# Fitting an antibody to a TfoX N-terminal domain

A tryptophan, the only one in the target sequence, lay in a helix at the binding site, near a second helix and adjoining loops. The target was a TfoX N-terminal domain-containing protein from Pseudomonadota, and the binder was an antibody Fv. All structures and binding outcomes were computed, and none was measured.

Target sequence: MTADELAASVRADLAGVGDIREVKMFGGLGFMLNGNMIAAASRRGLLVRVGKDRQHEALAEPGAMEMRGRVMEGYIYVDPPALTGEAVGRWLRPAIAFVQTLPPKLPGQKPPRTKGKRE

Starting design: VH: EVQLVQSGAEVKKPGSSVKVSCKASGGTFRDDYYSWVRQAPGQGLEWMGGIIPYNGATNYAQKFQGRVTITADESTSTAYMELSSLRSEDTAVYYCARYTYKDSPFSFYIGSWGQGTLVTVSS VL: NFMLTQPHSVSESPGKTVTISCTRSSGNSRINLFYWYQQRPGSAPTTVIYRNSNRPSGVPDRFSGSIDSSSNSASLTISGLKTEDEADYYCQSREGGSYNSVFGGGTKLTVL

Binder residues carry HC (heavy chain) or LC (light chain), and unprefixed residues belong to the target. Numbering is sequential along each chain and follows no antibody scheme.

In the starting model, CDR-H3 lay across both helices, with HC Pro105 and HC Phe106 against the tryptophan, Trp91. LC Arg51 formed salt bridges with Glu57 and Glu61, while CDR-L3 met the loop around Pro62.

## CDR-H3 and the Pro62 loop

Trial 1. With HC Tyr101His and LC Gly97Arg in place, the binder was predicted to fall far below the starting design. HC Tyr101 had rested against Arg90, and the backbone of LC Gly97 had hydrogen-bonded to that of Gly63. The variant could not be placed reliably. Arginine may have crowded a close backbone approach, or histidine may have covered Arg90 less well. Neither edit was kept.

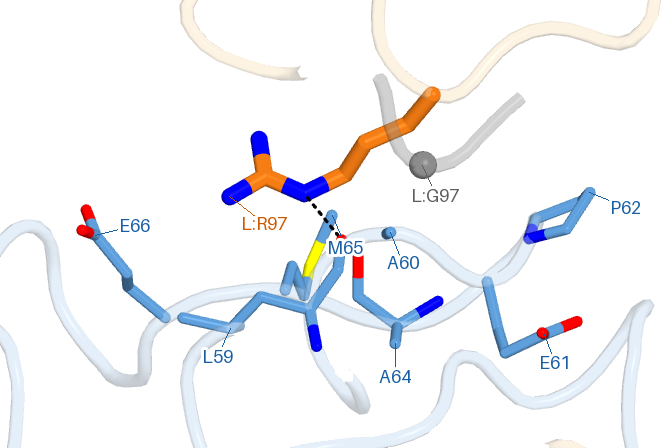
LC Gly97Arg beside Leu59, Ala60 and Pro62, with the old residue gray, the new one orange and target residues blue. The close-ups each come from a single predicted structure, whose polar contacts are dashed; the text goes by what most predictions agree on, which may be fewer bonds.

Trial 2. The binder with HC Pro105Val and HC Phe108His was predicted to outbind the starting design. The proline had touched Arg90, Trp91 and Pro94. Valine touched Glu61, Arg90 and Trp91 and added a backbone hydrogen bond with Arg90, plausibly because it has the amide hydrogen that proline lacks. The histidine exchanged phenylalanine's contact with Pro62 for packing and hydrogen bonding with Glu61. HC Ser104 also reached Pro94, although HC Phe106 left Trp91 and HC Asp31 lost contacts with Gly85 and Glu86. Both edits were carried forward, their separate contributions unknown.

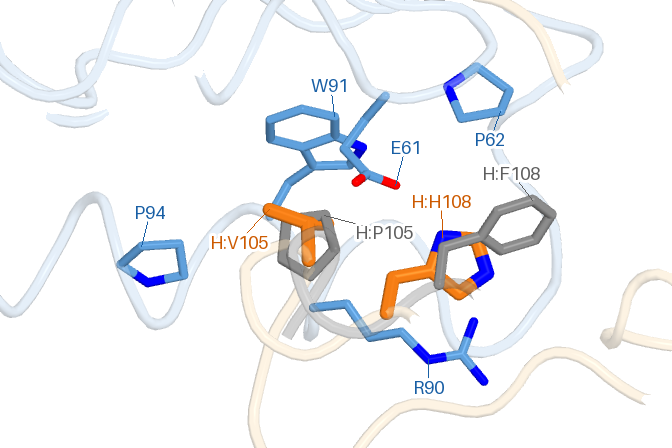
HC Pro105Val and HC Phe108His among Glu61, Pro62, Arg90, Trp91 and Pro94.

Trial 3. HC Ile52Phe and LC Ser98Leu, applied to the best design so far, yielded a looser binder in the prediction. The isoleucine had only grazed Thr84, whereas phenylalanine lay against Pro62. Leucine kept the serine's faint contact with Ala60 but not with Pro62. These contacts did not explain the decline, and both edits were dropped.

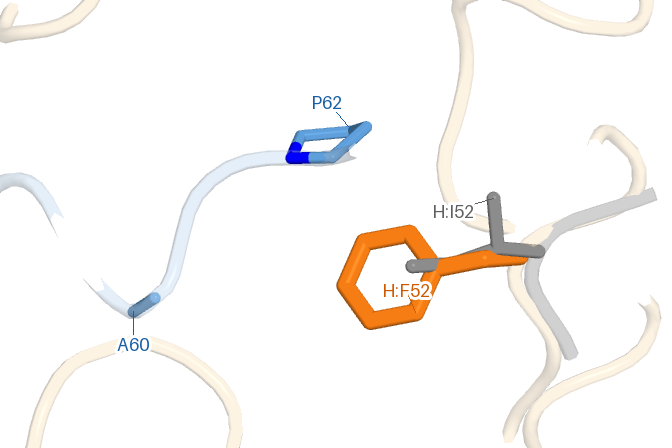
HC Ile52Phe near Ala60 and Pro62, with the old binder laid onto the new pose.

Trial 4 introduced LC Arg30Lys and LC Arg94Asn: predicted binding held about steady against the best design so far. LC Arg30 had merely brushed His56, and the lysine made a backbone hydrogen bond to it. Asparagine gave up the salt bridge from LC Arg94 to Glu61. Either the changes offset each other or neither mattered much. Both arginines stayed.

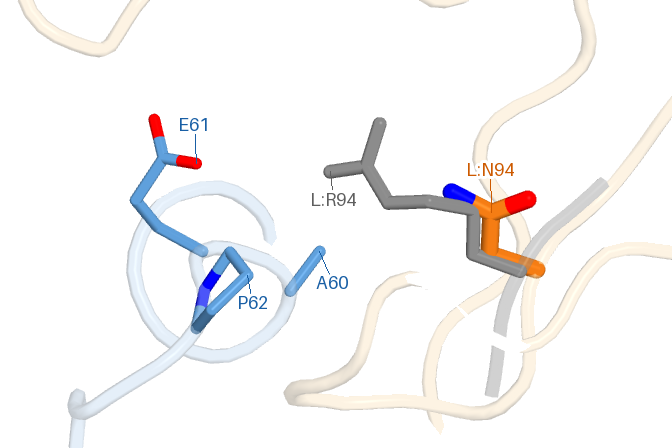
LC Arg94Asn beside Ala60, Glu61 and Pro62.

## Around Pro94 and the light-chain rim

Trial 5. Once HC Asn55Leu and HC Ser104Gly were swapped in, the binder ended up far weaker in the model than the best design so far. The asparagine had lightly touched Pro81, and the serine had sat against Pro94. No dependable pose emerged. Glycine may have made CDR-H3 too flexible, or leucine may have suited the edge of the site poorly. The pair was discarded.

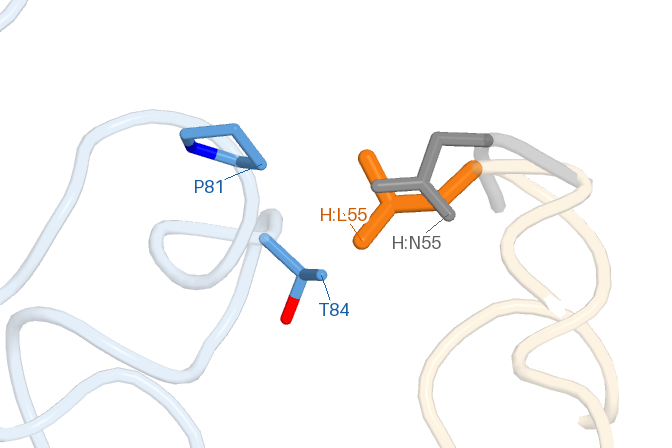
HC Asn55Leu near Pro81 and Thr84, with the variant laid onto the earlier design's pose.

Trial 6. With HC Val105Pro and LC Ile31Lys in place, the binder was predicted to underperform the best design so far by a wide margin. Proline regained Pro94 but lost Glu61 and the backbone hydrogen bond with Arg90. LC Ile31 had leaned on His56 and Leu59, whereas lysine scarcely reached His56. Either loss could have contributed, and neither edit was kept.

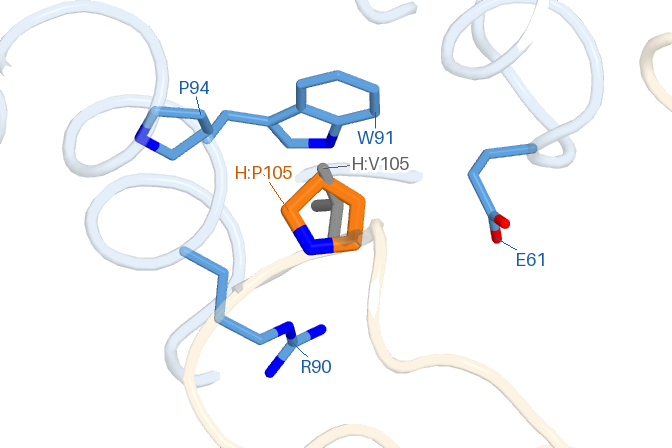
HC Val105Pro with Glu61, Arg90, Trp91 and Pro94.

Trial 7. The binder with LC Ser98Thr and LC Tyr99Thr was expected to bind less well than the best design so far. LC position 98 made only marginal contact before and after. The ring of LC Tyr99, however, had covered Pro62, and the shorter threonine found no steady partner. Aromatic rings pair well with proline, so this loss was a plausible cause. LC Leu33 also left Ala60, while the heavy chain gained contacts with Pro81 and Thr84. Both edits were dropped.

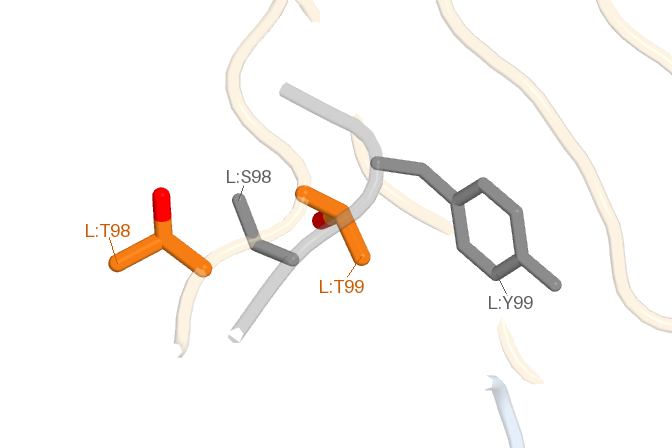
LC Ser98Thr and LC Tyr99Thr, with the old binder laid onto the new pose and no target residue close enough to draw.

Trial 8. HC Asp32Ser, HC Ser104Thr and LC Ile31Arg, applied to the best design so far, yielded tighter predicted binding. HC position 32 had no steady target contact in either form, and HC Thr104 met Pro94 as serine had. LC Arg31 traded packing against His56 and Leu59 for a salt bridge with Glu66, a partner suited to its length and charge. LC Arg30 now lay against His56, and HC His108 against Pro62. No edit could be credited alone, and all three were carried forward.

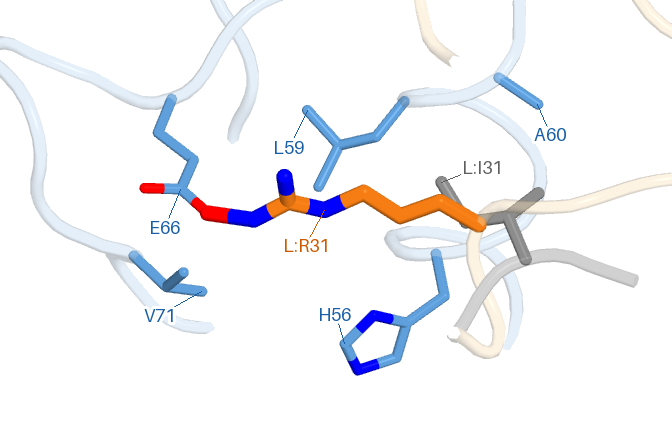
LC Ile31Arg among His56, Leu59, Ala60, Glu66 and Val71.

## Along the Arg90 helix

Trial 9 introduced HC Asp103Arg and HC Thr104Arg: computed binding deteriorated sharply against the best design so far. The aspartate's backbone had hydrogen-bonded to Arg93, and the threonine had touched Pro94. The variant had no trustworthy pose, but repulsion between the added arginines and the target's Arg90 and Arg93 was a reasonable inference. The edits were discarded.

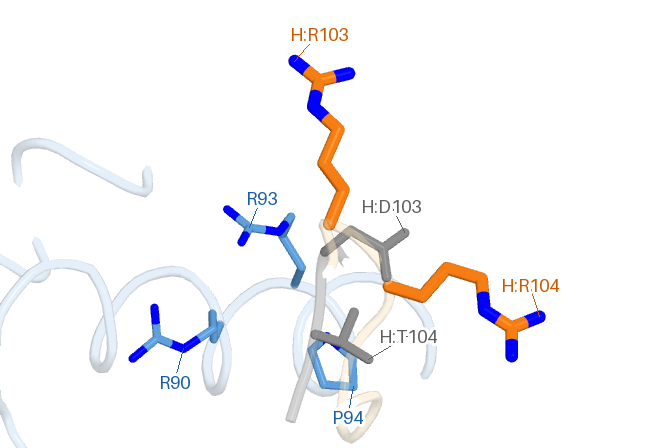
HC Asp103Arg and HC Thr104Arg near Arg90, Arg93 and Pro94, with the variant laid onto the earlier design's pose.

Trial 10. Swapping in HC Tyr101Phe and LC Arg30Gly left a weaker predicted binder than the best design so far. Phenylalanine preserved the packing against Arg90. Glycine lost the contact with His56, and a backbone hydrogen bond between LC Gly97 and Ala60 also disappeared. The visible losses thus lay in the light chain, though the missing tyrosine hydroxyl could also have mattered. Neither edit was kept.

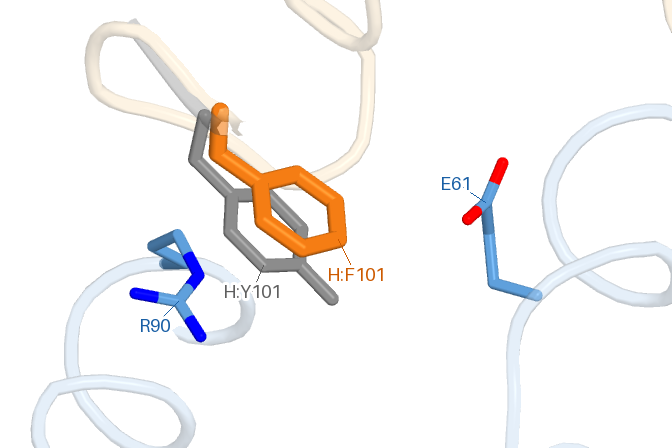
HC Tyr101Phe beside Glu61 and Arg90.

Trial 11. With HC Tyr101Arg and LC Gly97Ala in place, modelled binding fell far short of the best design so far. The tyrosine had covered Arg90, and the glycine had made backbone hydrogen bonds with Leu59, Ala60 and Gly63. The variant's placement was uncertain. Arginine may have repelled Arg90, or even a methyl group may have disturbed the glycine's close fit. As in trial 1, both positions changed together, so the cause remained unresolved. The pair was dropped.

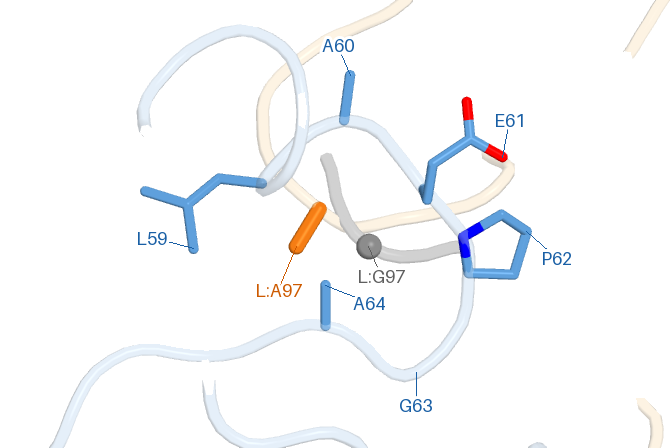
LC Gly97Ala beside the target segment from Leu59 to Ala64.

Trial 12. The binder with HC Val105Pro and LC Arg30Lys was predicted to trail the best design so far badly. Valine had packed against Arg90 and Trp91 and hydrogen-bonded to the Arg90 backbone, while LC Arg30 had touched His56. No reliable pose remained. The lysine had been tolerated in trial 4 and the proline had accompanied a large decline in trial 6, so suspicion fell on the proline. Neither edit was kept.

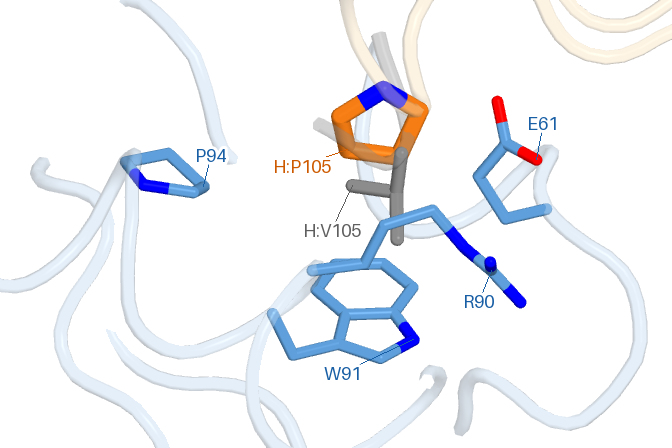
HC Val105Pro near Glu61, Arg90, Trp91 and Pro94.

## Ala60, Glu61 and the edges of the site

Trial 13. HC Thr104Asp, LC Leu33Phe and LC Arg94Phe, applied to the best design so far, yielded looser predicted binding. Aspartate still touched Pro94, but neither phenylalanine held a steady contact. Leucine's packing against Glu57 and Ala60 was lost, as was arginine's salt bridge with Glu61. The pose shifted, and CDR-H2 exchanged contacts at Pro81, Thr84 and Gly85 for others at Pro62 and Asp79. Bulky rings may have fitted the acidic patch poorly. All three edits were dropped.

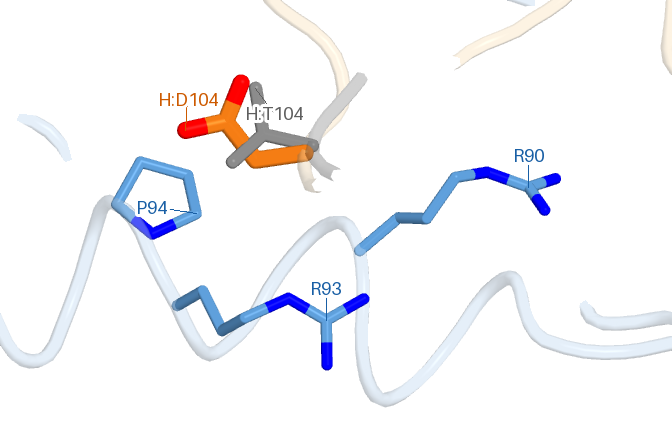
HC Thr104Asp beside Arg90, Arg93 and Pro94.

Trial 14 introduced HC Ile52Thr and LC Ser98Thr: predicted binding improved over the best design so far. HC position 52 still only grazed Thr84, and LC position 98 still brushed Ala60 and Pro62, though no longer Glu61. Elsewhere, LC Arg31 gained a hydrogen bond to the Leu59 backbone. The edited residues' own contacts did not explain the gain. Both edits were kept.

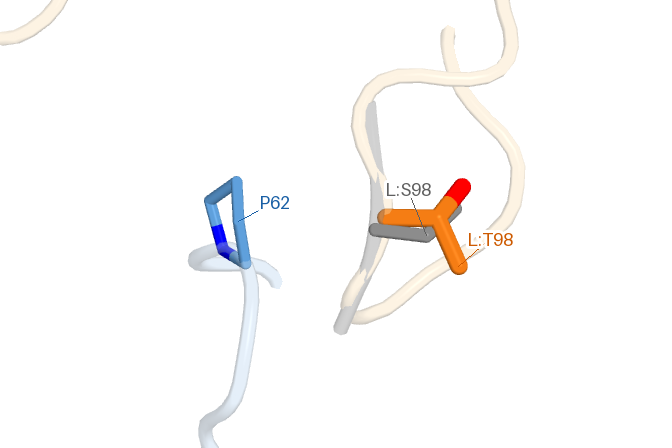
LC Ser98Thr near Pro62.

## The whole interface

The design from trial 14 was the best overall. It was predicted to bind far better than the starting design, through a confidently modelled interface. It carried HC Asp32Ser, HC Ile52Thr, HC Ser104Thr, HC Pro105Val, HC Phe108His, LC Ile31Arg and LC Ser98Thr.

Final design: VH: EVQLVQSGAEVKKPGSSVKVSCKASGGTFRDSYYSWVRQAPGQGLEWMGGITPYNGATNYAQKFQGRVTITADESTSTAYMELSSLRSEDTAVYYCARYTYKDTVFSHYIGSWGQGTLVTVSS VL: NFMLTQPHSVSESPGKTVTISCTRSSGNSRRNLFYWYQQRPGSAPTTVIYRNSNRPSGVPDRFSGSIDSSSNSASLTISGLKTEDEADYYCQSREGGTYNSVFGGGTKLTVL

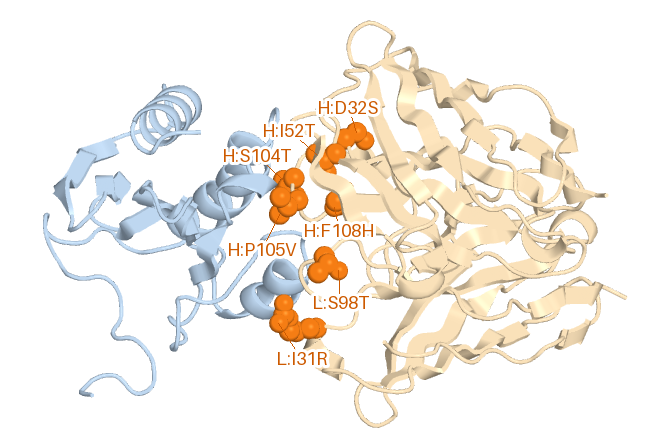
The final complex, with the target pale blue, the binder pale orange and side chains that differ from the start as orange spheres.

Along the basic helix bearing Trp91, the predictions favored tyrosine at HC 101 against Arg90, aspartate at HC 103 paired with Arg93, and a compact neutral side chain at HC 104 against Pro94. Valine at HC 105 supplied both nonpolar packing and a backbone hydrogen bond. HC Phe106 bridged the helices, although no edit tested it.

Around Glu57 and Glu61, the favored design offered hydrogen-bond donors and positive charge through HC His108, the untested LC Arg51 and the possibly replaceable LC Arg94. Long basic side chains at LC 30 and LC 31 reached His56 and Leu59. Glycine at LC 97 met the loop backbone, and an aromatic ring at LC 99 covered Pro62.

The predictions disfavored proline at HC 105, arginines facing Arg90 and Arg93, and any side chain tried at LC 97. They also disfavored larger hydrophobic residues at HC 52, LC 33 and LC 98. Because every trial combined edits, these preferences were inferred from groups of changes.